The target was a PemK/MazF family toxin from a type II toxin-antitoxin system of Streptomycetaceae.

Target sequence: MEGGAAPPGPGLRPQPGEIWWADVPYEDGPGSKDRPCLVLAVHRGAARVAKITSRYHDERPGVIPLPPGTVGDTHGRPSFLETDELREVRVRDFRRRVGAVDPLLWDQLRHL

Starting nanobody: EVQLQASGGGFVQPGGSLRLSCAASGYKGIIIIMGWFRQAPGKEREFVSAIIAIGVSETYYADSVKGRFTISRDNSKNTVYLQMNSLRAEDTATYYCAPSRHYKGPGDESKYDYWGQGTQVTVSS

This is the structural model for those sequences.
Amino acid sequence: MEGGAAPPGPGLRPQPGEIWWADVPYEDGPGSKDRPCLVLAVHRGAARVAKITSRYHDERPGVIPLPPGTVGDTHGRPSFLETDELREVRVRDFRRRVGAVDPLLWDQLRHL
Amino acid sequence: EVQLQASGGGFVQPGGSLRLSCAASGYKGIIIIMGWFRQAPGKEREFVSAIIAIGVSETYYADSVKGRFTISRDNSKNTVYLQMNSLRAEDTATYYCAPSRHYKGPGDESKYDYWGQGTQVTVSS
């Protein structure tokens, strides 16, 4: 539901350190994709995030492995946080909270 | 300004020990690996050891130093150490520490993006 946006839903807003599924814009071009992401900071109406992928890209700096299960996948598949290219995601485009990132890892990431 | 301060080098007899340290400041981005490399005069720079600096630490060693050298880190001081025991003449070199933003390839020096002056280690009787 677009336009005339109400305040975010009761009790559930993205917070720094949380993992959420959200509609994350593509880097080059129109459109977006539903992806898991780590919320780094929240501004009025938007949040800065780092997206999470299932594939390591050794050509890109700043790609960090995440502990198994970080995105709620009990299969234990590896996932990776991409800190080299951050995205802005509108608060209204956050769909579902997965949980919080490991606290020790968050202490190393929280100042991005 | 990025600063990587490698220190602790010196002159030591064979069989002796030295402890190197590397402190990083001003580095943009997240340091994922801290690595130690060494270069003797007339030789190519070679990998010595590396440690994962984010999350759960893992350590890596060149075969020539396994069992003799130990890498560690102190998160409270953002400092990495290389304890060198049972030193041999062939360990004589300038030792460099360098940061990497790459999770894999700890021995691949092309993955390391800043190199300081290093610290001299001389092992001689």
């Amino acid at each position: 539901m677009e336009g005339g946006a109400a305040p975010p839903g009761p009790g559930l807003r993205p917070q720094p350190g949380e993992i959420w599924w959200a509609d994350v814009p593509y880097e080059d071009g129109p459109g977006s994709k539903d992806r898991p992401c780590l919320v780094l900071a929240v501004h009025r109406g938007a949040a800065r995030v780092a997206k999470i992928t299932s594939r390591y890209h050794d050509e890109r700096p700043g790609v960090i492995p995440l502990p198994p299960g970080t995105v709620g996948d009990t299969h234990g598949r590896p996932s990776f946080l991409e800190t080299d290219e951050l995205r802005e995601v509108r608060v209204r485009d956050f769909r579902r909270r997965v949980g919080a990132v490991d606290p020790l890892l968050w202490d190393q990431l929280r100042h991005l | 300004e990025v600063q990587l301060q490698a220190s602790g080098g010196g002159f030591v007899q064979p069989g002796g020990s030295l402890r190197l340290s590397c402190a990083a400041s001003g580095y943009k981005g997240i340091i994922i690996i801290m690595g130690w490399f060494r270069q003797a005069p007339g030789k190519e720079r070679e990998f010595v050891s590396a440690i994962i600096a984010i999350g759960v630490s893992e350590t890596y060693y060149a075969d020539s130093v396994k069992g003799r050298f130990t890498i560690s880190r102190d998160n409270s001081k953002n400092t990495v150490y290389l304890q060198m025991n049972s030193l041999r003449a062939e360990d004589t070199a300038t030792y460099y520490c360098a940061p990497s933003r790459h999770y894999k390839g700890p021995g691949d020096e092309s993955k390391y993006d800043y190199w300081g002056q290093g610290t001299q280690v001389t092992v001689s009787s």

With each chain numbered sequentially, the site combined the target's loop residues Y56, D58, P61, G62, T83 and D84, strand residues I64 and P65, and helical L105 and Q108. The nanobody approached it with I30 and I32 in CDR1, positions 53–55 in CDR2 and 101–104 in CDR3. All structures and outcomes here came from prediction, with nothing measured in an assay. Every swap was in the nanobody, and each candidate was built on the current lead and compared with it.

The first candidate was G29→K + A53→T. G29 had no stable contact, while the backbone of A53 hydrogen-bonded to target Q108. The variant was predicted to bind more tightly than the starting design and became the current lead. T53 kept the backbone bond, and both K29 and the unchanged R101 formed salt bridges with target D84. Charge pairing plausibly helped, although neither swap was tested alone.

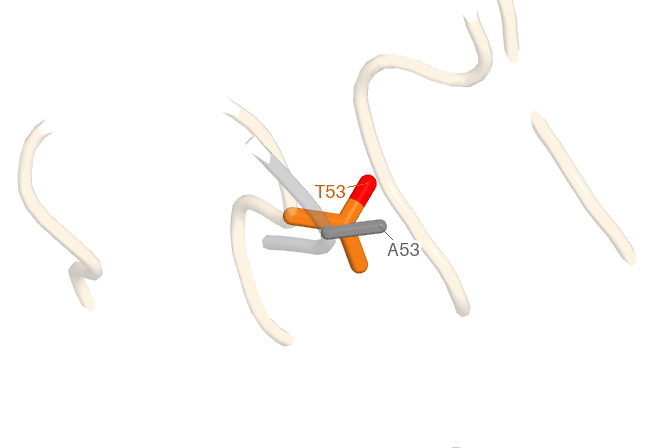
A53→T, with the old side chain gray and the new one orange; target residues, blue in other close-ups, are too distant to appear. Here and below, any dashes link polar atoms that lie close in one sampled model; only those that persist from model to model count as bonds in the text.

I30→Y + I54→L + K111→T altered all three loops. I30 had rested against target T83, L109 and L112, and I54 against target I64, L105 and Q108; K111 only grazed target D58. Predicted recognition was far poorer. No reliable placement emerged, so disruption of the two isoleucines' nonpolar contacts was only a possible explanation.

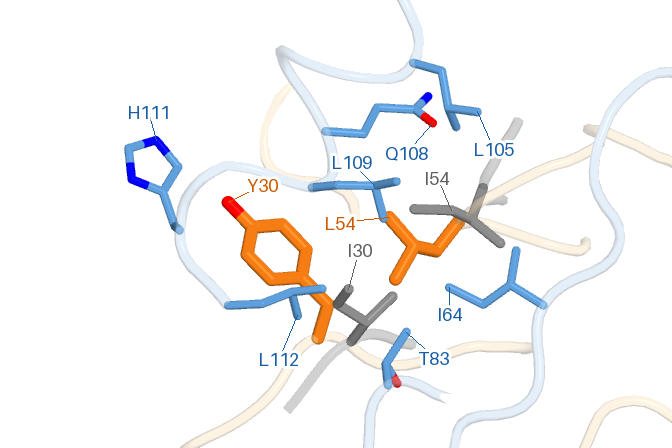
I30→Y and I54→L with target I64, T83, L105, Q108, L109 and L112.

In I32→F + Y103→V + K104→N, the outgoing I32 had touched target G62 and I64. Y103 and K104 both lay against target Y56 and made backbone hydrogen bonds with it, and Y103 also reached target P65 and F80. With these swaps, binding was expected to be much poorer. The complex could not be modelled with confidence; crowding at 32 or lost coverage of target Y56 might have been responsible.

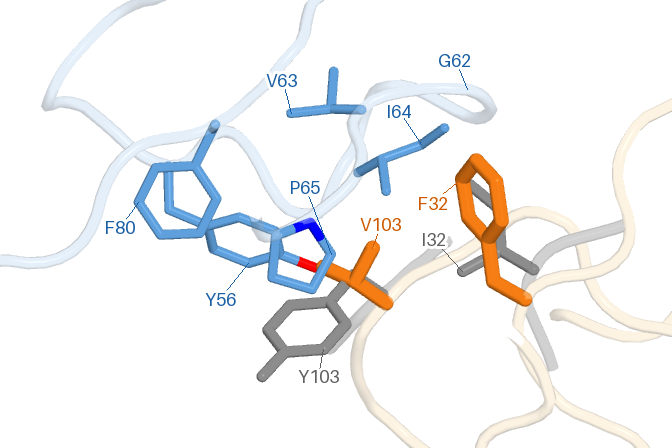
Y103→V and I32→F with target Y56, G62, I64, P65 and F80.

K28→S + I33→A + K104→R replaced two residues without lasting target contacts, along with the lysine lying against target Y56. By the model's reckoning this was a stronger binder, and it became the current lead. R104 retained the contact and backbone bond with target Y56, S28 and A33 made no persistent contacts, and K29 lost its salt bridge. Arginine's flat guanidinium group can suit an aromatic neighbour, but the contacts did not explain the gain or single out a swap.

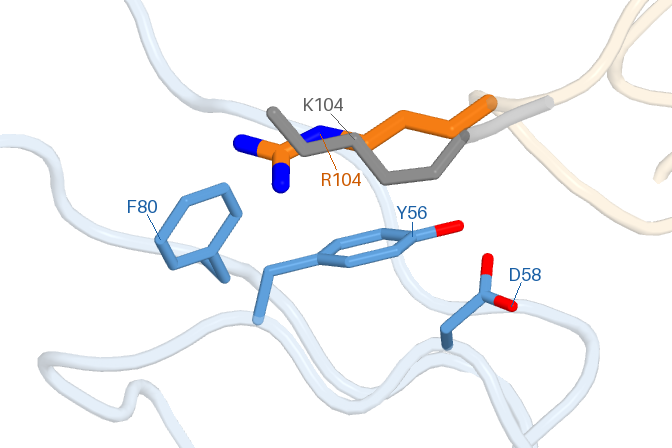
K104→R with target Y56, D58 and F80.

K29→N + I30→L + Y103→V followed. By then K29 only brushed target D84, I30 touched target T83, and Y103 covered target Y56 and P65. The variant was predicted to bind far less tightly. N29 made no regular contact and L30 still met target T83, while V103 kept tyrosine's nonpolar partners but lost the backbone bond to target Y56. A small, branched side chain may have seated that loop less well.

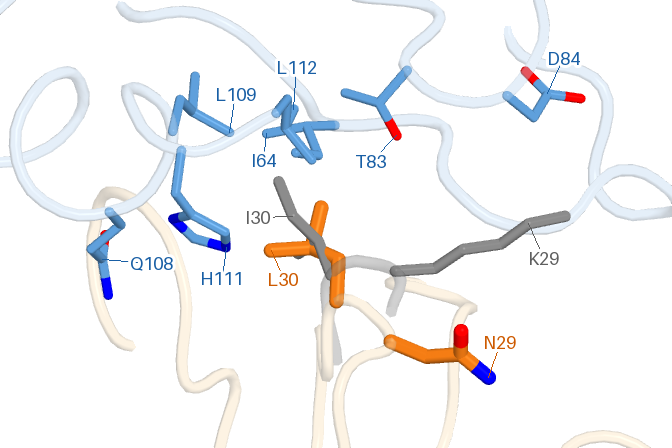
I30→L and K29→N with target I64, T83, D84, Q108 and L109.

I32→L + I54→Y + R104→L exchanged both isoleucines bordering target I64 and the arginine beside target Y56. Modelled recognition was much poorer, and the binder's position was uncertain. All three replacements could make nonpolar contacts, suggesting that hydrophobicity alone was insufficient.

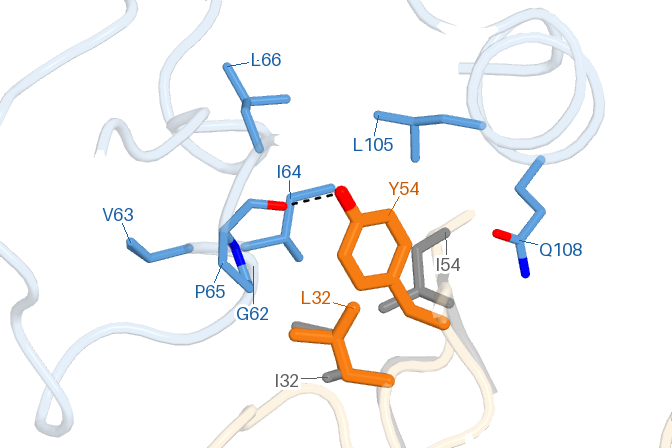
I54→Y and I32→L with target G62, I64, P65, L105 and Q108.

I54→V + Y103→V shortened the side chain touching target I64, L105 and Q108 and the one covering target Y56 and P65. If both swaps were made, binding was likely to be poorer. V54 no longer reached target L105, and V103 again lacked the backbone bond. I30 gained contacts with target I64 and Q108, apparently too little to compensate.

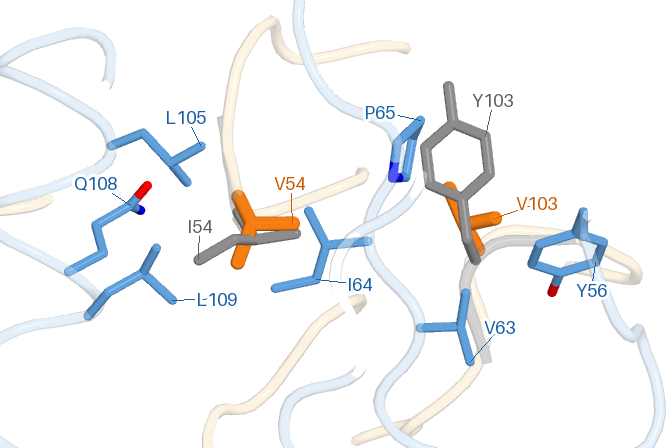
I54→V and Y103→V with target Y56, I64, P65, L105 and Q108.

I30→W + H102→L + R104→M changed the residues facing target T83, P61 and Y56, respectively; H102 had also hydrogen-bonded to the backbone of target D58. The model rated this a far weaker binder and offered no dependable arrangement. Leucine's side chain could not supply histidine's hydrogen bond, and tryptophan may have been too bulky.

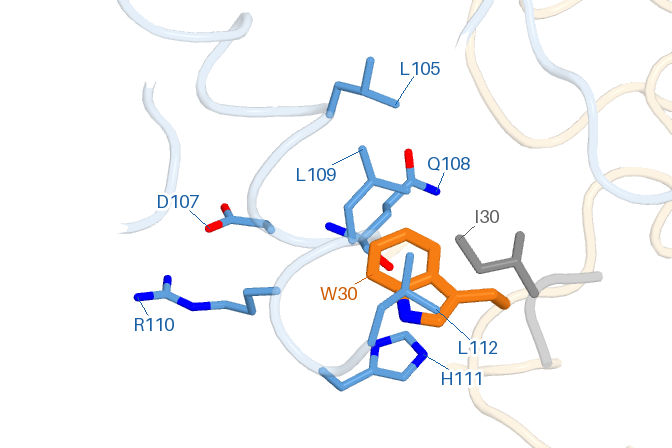
I30→W, overlaid on the earlier design's pose, with target L105, Q108, L109 and L112.

I54→Y + R104→K put a ring where isoleucine had met target I64, L105 and Q108, and restored lysine beside target Y56. The variant was expected to bind less tightly than the current lead. K104 made the same contacts as arginine, whereas Y54 traded target L105 for L109. The ring may have fitted the helix less well, though the return to lysine could also have mattered.

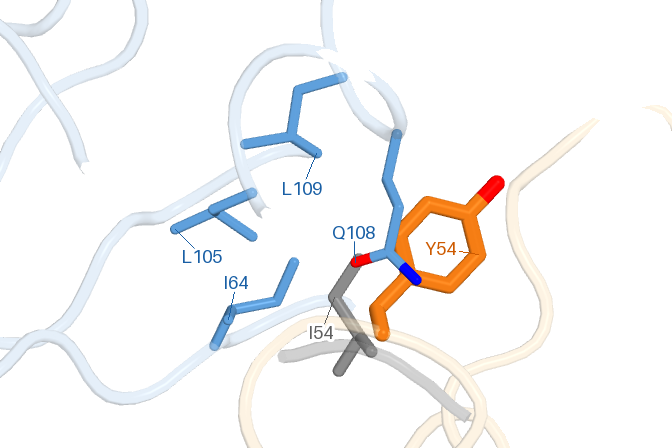
I54→Y with target I64, L105, Q108 and L109.

T53→V + V56→T exchanged similarly shaped side chains in CDR2. T53 bonded to target Q108 through its backbone, and the binder's V56 had no consistent partner. Predicted recognition was essentially intact, and the current lead was retained. V53 preserved the bond and T56 stayed unengaged, as might be expected when neither side chain worked directly at the interface.

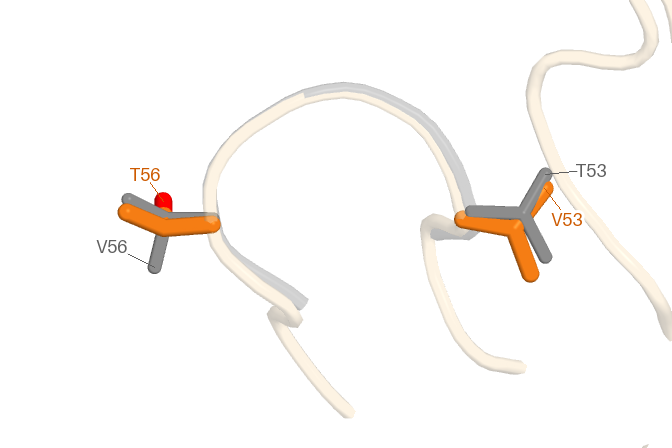
T53→V and V56→T, with no target residue near enough to be drawn.

Next came I30→V + R101→I + K111→S. I30 touched target T83, and K111 now paired with target D58. R101 lay against target P61, made a backbone-to-backbone hydrogen bond with target G62 and paired with target D84. With these swaps, binding was likely to be far poorer. No trustworthy complex resulted, but removing the positive partners of both aspartates was a plausible cause.

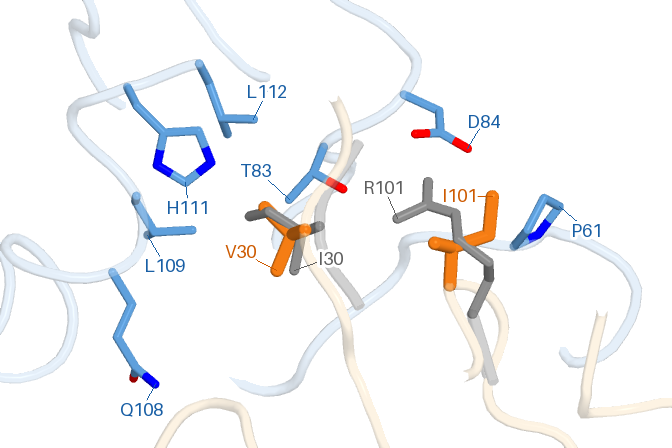
R101→I and I30→V, overlaid on the earlier design's pose, with target P61, T83, D84 and L109.

G55→I + R104→K added a side chain to the glycine whose backbone bonded to target Q108, and changed the cation beside target Y56. This was computed to be a weaker binder. Both backbone bonds survived, and I55 added contacts with target I64, P65 and L105, so the contacts did not account for the decline. The loop may have preferred glycine's flexibility, or arginine may have been better than lysine.

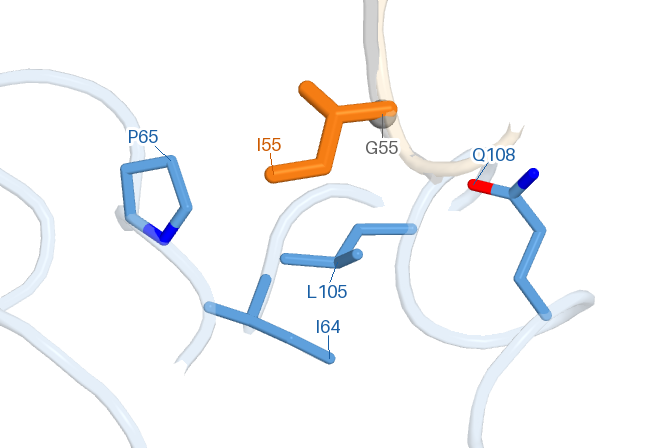
G55→I with target I64, P65, L105 and Q108.

I30→F + R101→I replaced the neighbour of target T83 and the arginine spanning target P61, G62 and D84. The variant was predicted to bind much less tightly, with no well-defined docking position. K111 remained this time, so its charge was evidently not enough to offset the combination of a larger residue at 30 and an uncharged one at 101.

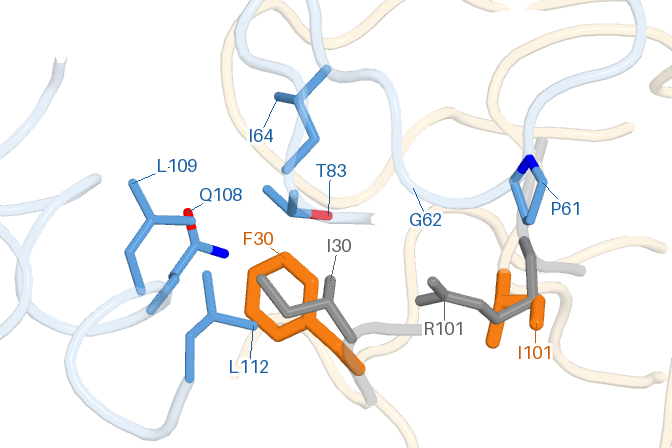
I30→F and R101→I with target P61, G62, I64, T83 and L109.

G55→F + R101→F introduced rings at the glycine bonded to target Q108 and the arginine paired with target D84. Computed recognition was far poorer, and the model could not settle on a placement. Phenylalanine could form no salt bridge at 101 and may have crowded the loop at 55.

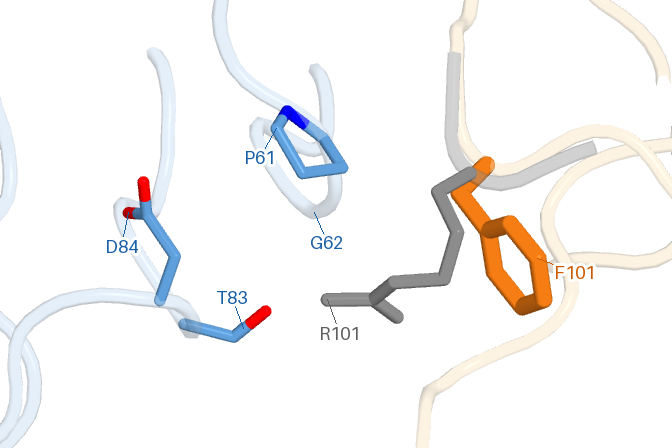
R101→F with target P61, G62, T83 and D84.

R101→Y + Y103→L + K111→F replaced the partners of target D84 and D58 and the tyrosine over target Y56 and P65. Binding was expected to be much poorer. Y101 kept only its backbone bond to target G62, L103 touched target Y56, P65 and F80, and F111 met target E59. Both salt bridges disappeared, as did the backbone bonds from binder positions 55, 103 and 104. Those losses probably outweighed new contacts from I30 to target I64 and from the binder's V56 to target P65.

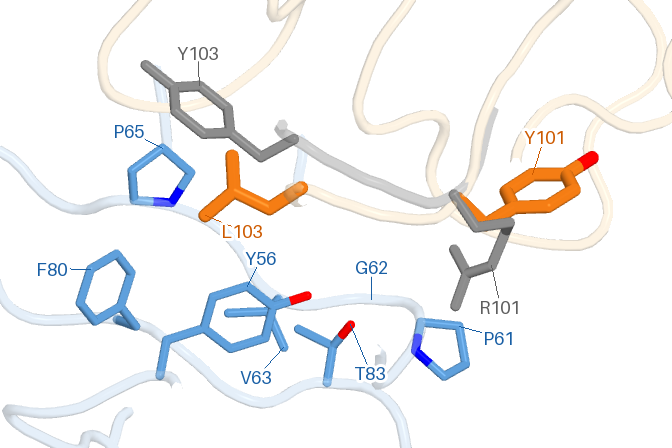
Y103→L and R101→Y with target Y56, P61, G62, P65 and F80.

R101→S + H102→F changed both residues resting on target P61, which also engaged target D84 and the D58 backbone, respectively. The model judged the variant a weaker binder. S101 retained its contacts with target P61 and G62, and F102 lay against target R60 and P61. The salt bridge and histidine's hydrogen bond were gone, suggesting that surface contact was a poor substitute for polar pairing.

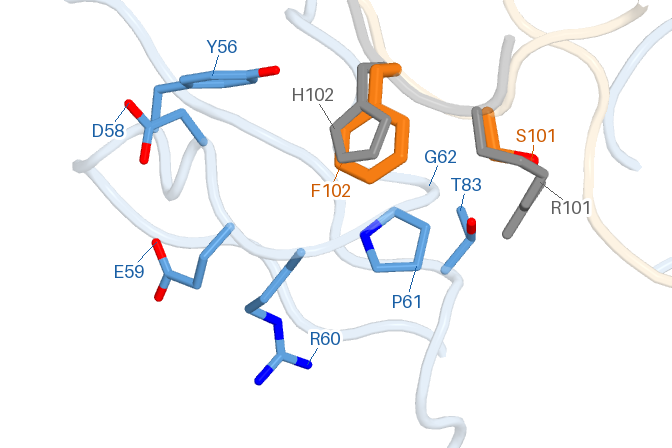
H102→F and R101→S with target D58, R60, P61, G62 and T83.

I32→S + R101→P altered two neighbours of target G62; I32 had also touched target I64, and R101 target P61 and D84. The variant was predicted to bind far less tightly. S32 scarcely reached target I64, while P101 held on to target P61 and G62 without the salt bridge. Losing nonpolar contact and charge together was the likely cost.

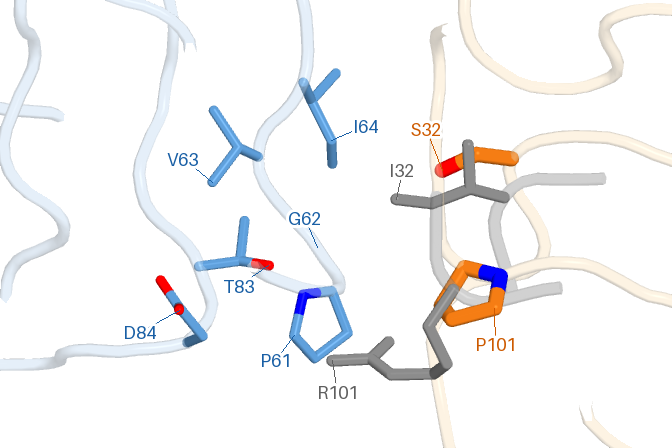
R101→P and I32→S with target P61, G62, I64 and D84.

I54→Y + G55→L + R101→N enlarged two residues adjoining target Q108 and neutralised the partner of target D84. Modelled recognition was much poorer, and the binder shifted. Y54 touched target I64, L104 and L105 and hydrogen-bonded to target Q108, L55 moved against target P65 and P67, and CDR1 gained contacts. However, the backbone bonds from binder positions 53, 55 and 103 vanished, along with the salt bridge at 101. The added bulk may have displaced CDR2.

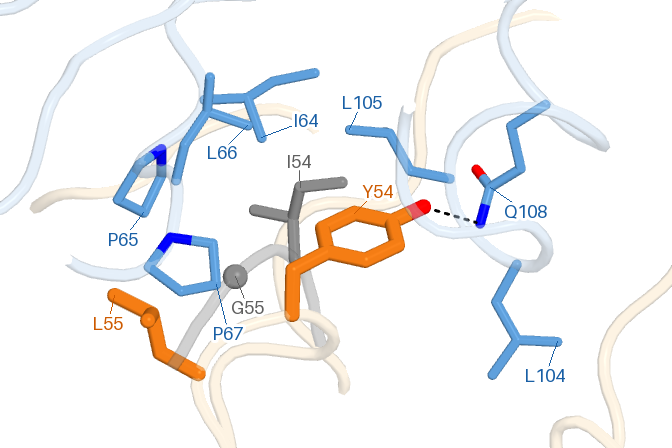
I54→Y and G55→L, with the old binder overlaid on the new pose, beside target I64, P65, P67, L104, L105 and Q108.

I54→K + H102→F + R104→F replaced the isoleucine against target I64 and L105, the histidine bonded to target D58 and the arginine beside target Y56. If these swaps were made, binding was likely to be far poorer. No credible pose was available to interpret, although a charge on that nonpolar patch would probably have been costly.

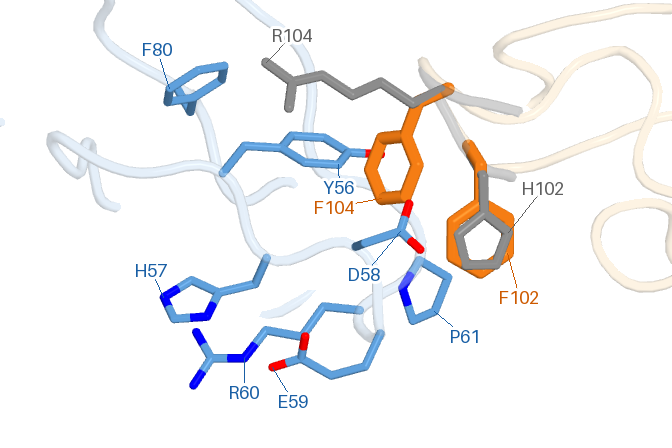
R104→F and H102→F, overlaid on the earlier design's pose, with target Y56, D58, R60, P61 and F80.

The best design overall was the fourth candidate, carrying K28→S + G29→K + I33→A + A53→T + K104→R. It was predicted to bind far better than the starting nanobody, with moderate confidence in its interface.

Final sequence: EVQLQASGGGFVQPGGSLRLSCAASGYSKIIIAMGWFRQAPGKEREFVSAIITIGVSETYYADSVKGRFTISRDNSKNTVYLQMNSLRAEDTATYYCAPSRHYRGPGDESKYDYWGQGTQVTVSS

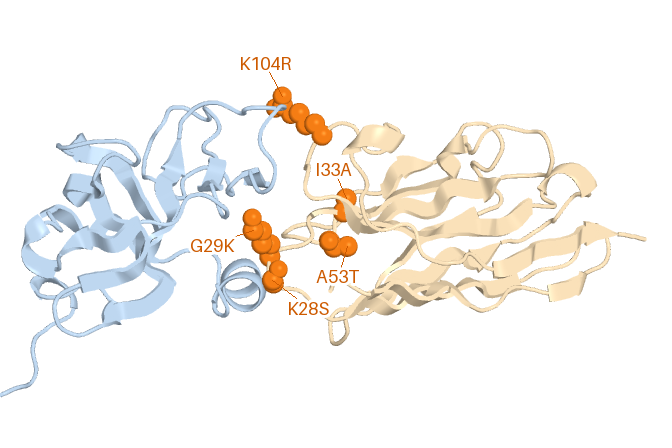
The final complex, with the target pale blue, the binder pale orange and side chains that differ from the start as orange spheres.

Because swaps came in groups, the preferences at individual positions remained inferences. The predictions favored medium-sized, branched nonpolar residues at binder positions 30, 32 and 54, with isoleucine at each facing target T83, G62/I64 and I64/L105, respectively. They also favored a CDR2 backbone bonded to target Q108, with glycine at 55 and either threonine or valine at 53.

In CDR3, the model favored R101 and K111 as positive partners for target D84 and D58, H102 as a hydrogen-bond partner for the target's D58 backbone, and Y103 with a long cation at 104, possibly best arginine, against target Y56. The combinations to avoid were those that put rings at 30 or 54, added bulk at 55, removed the charge at 101 or replaced the tyrosine at 103. Extra nonpolar contact was never predicted to repay the loss of these polar interactions.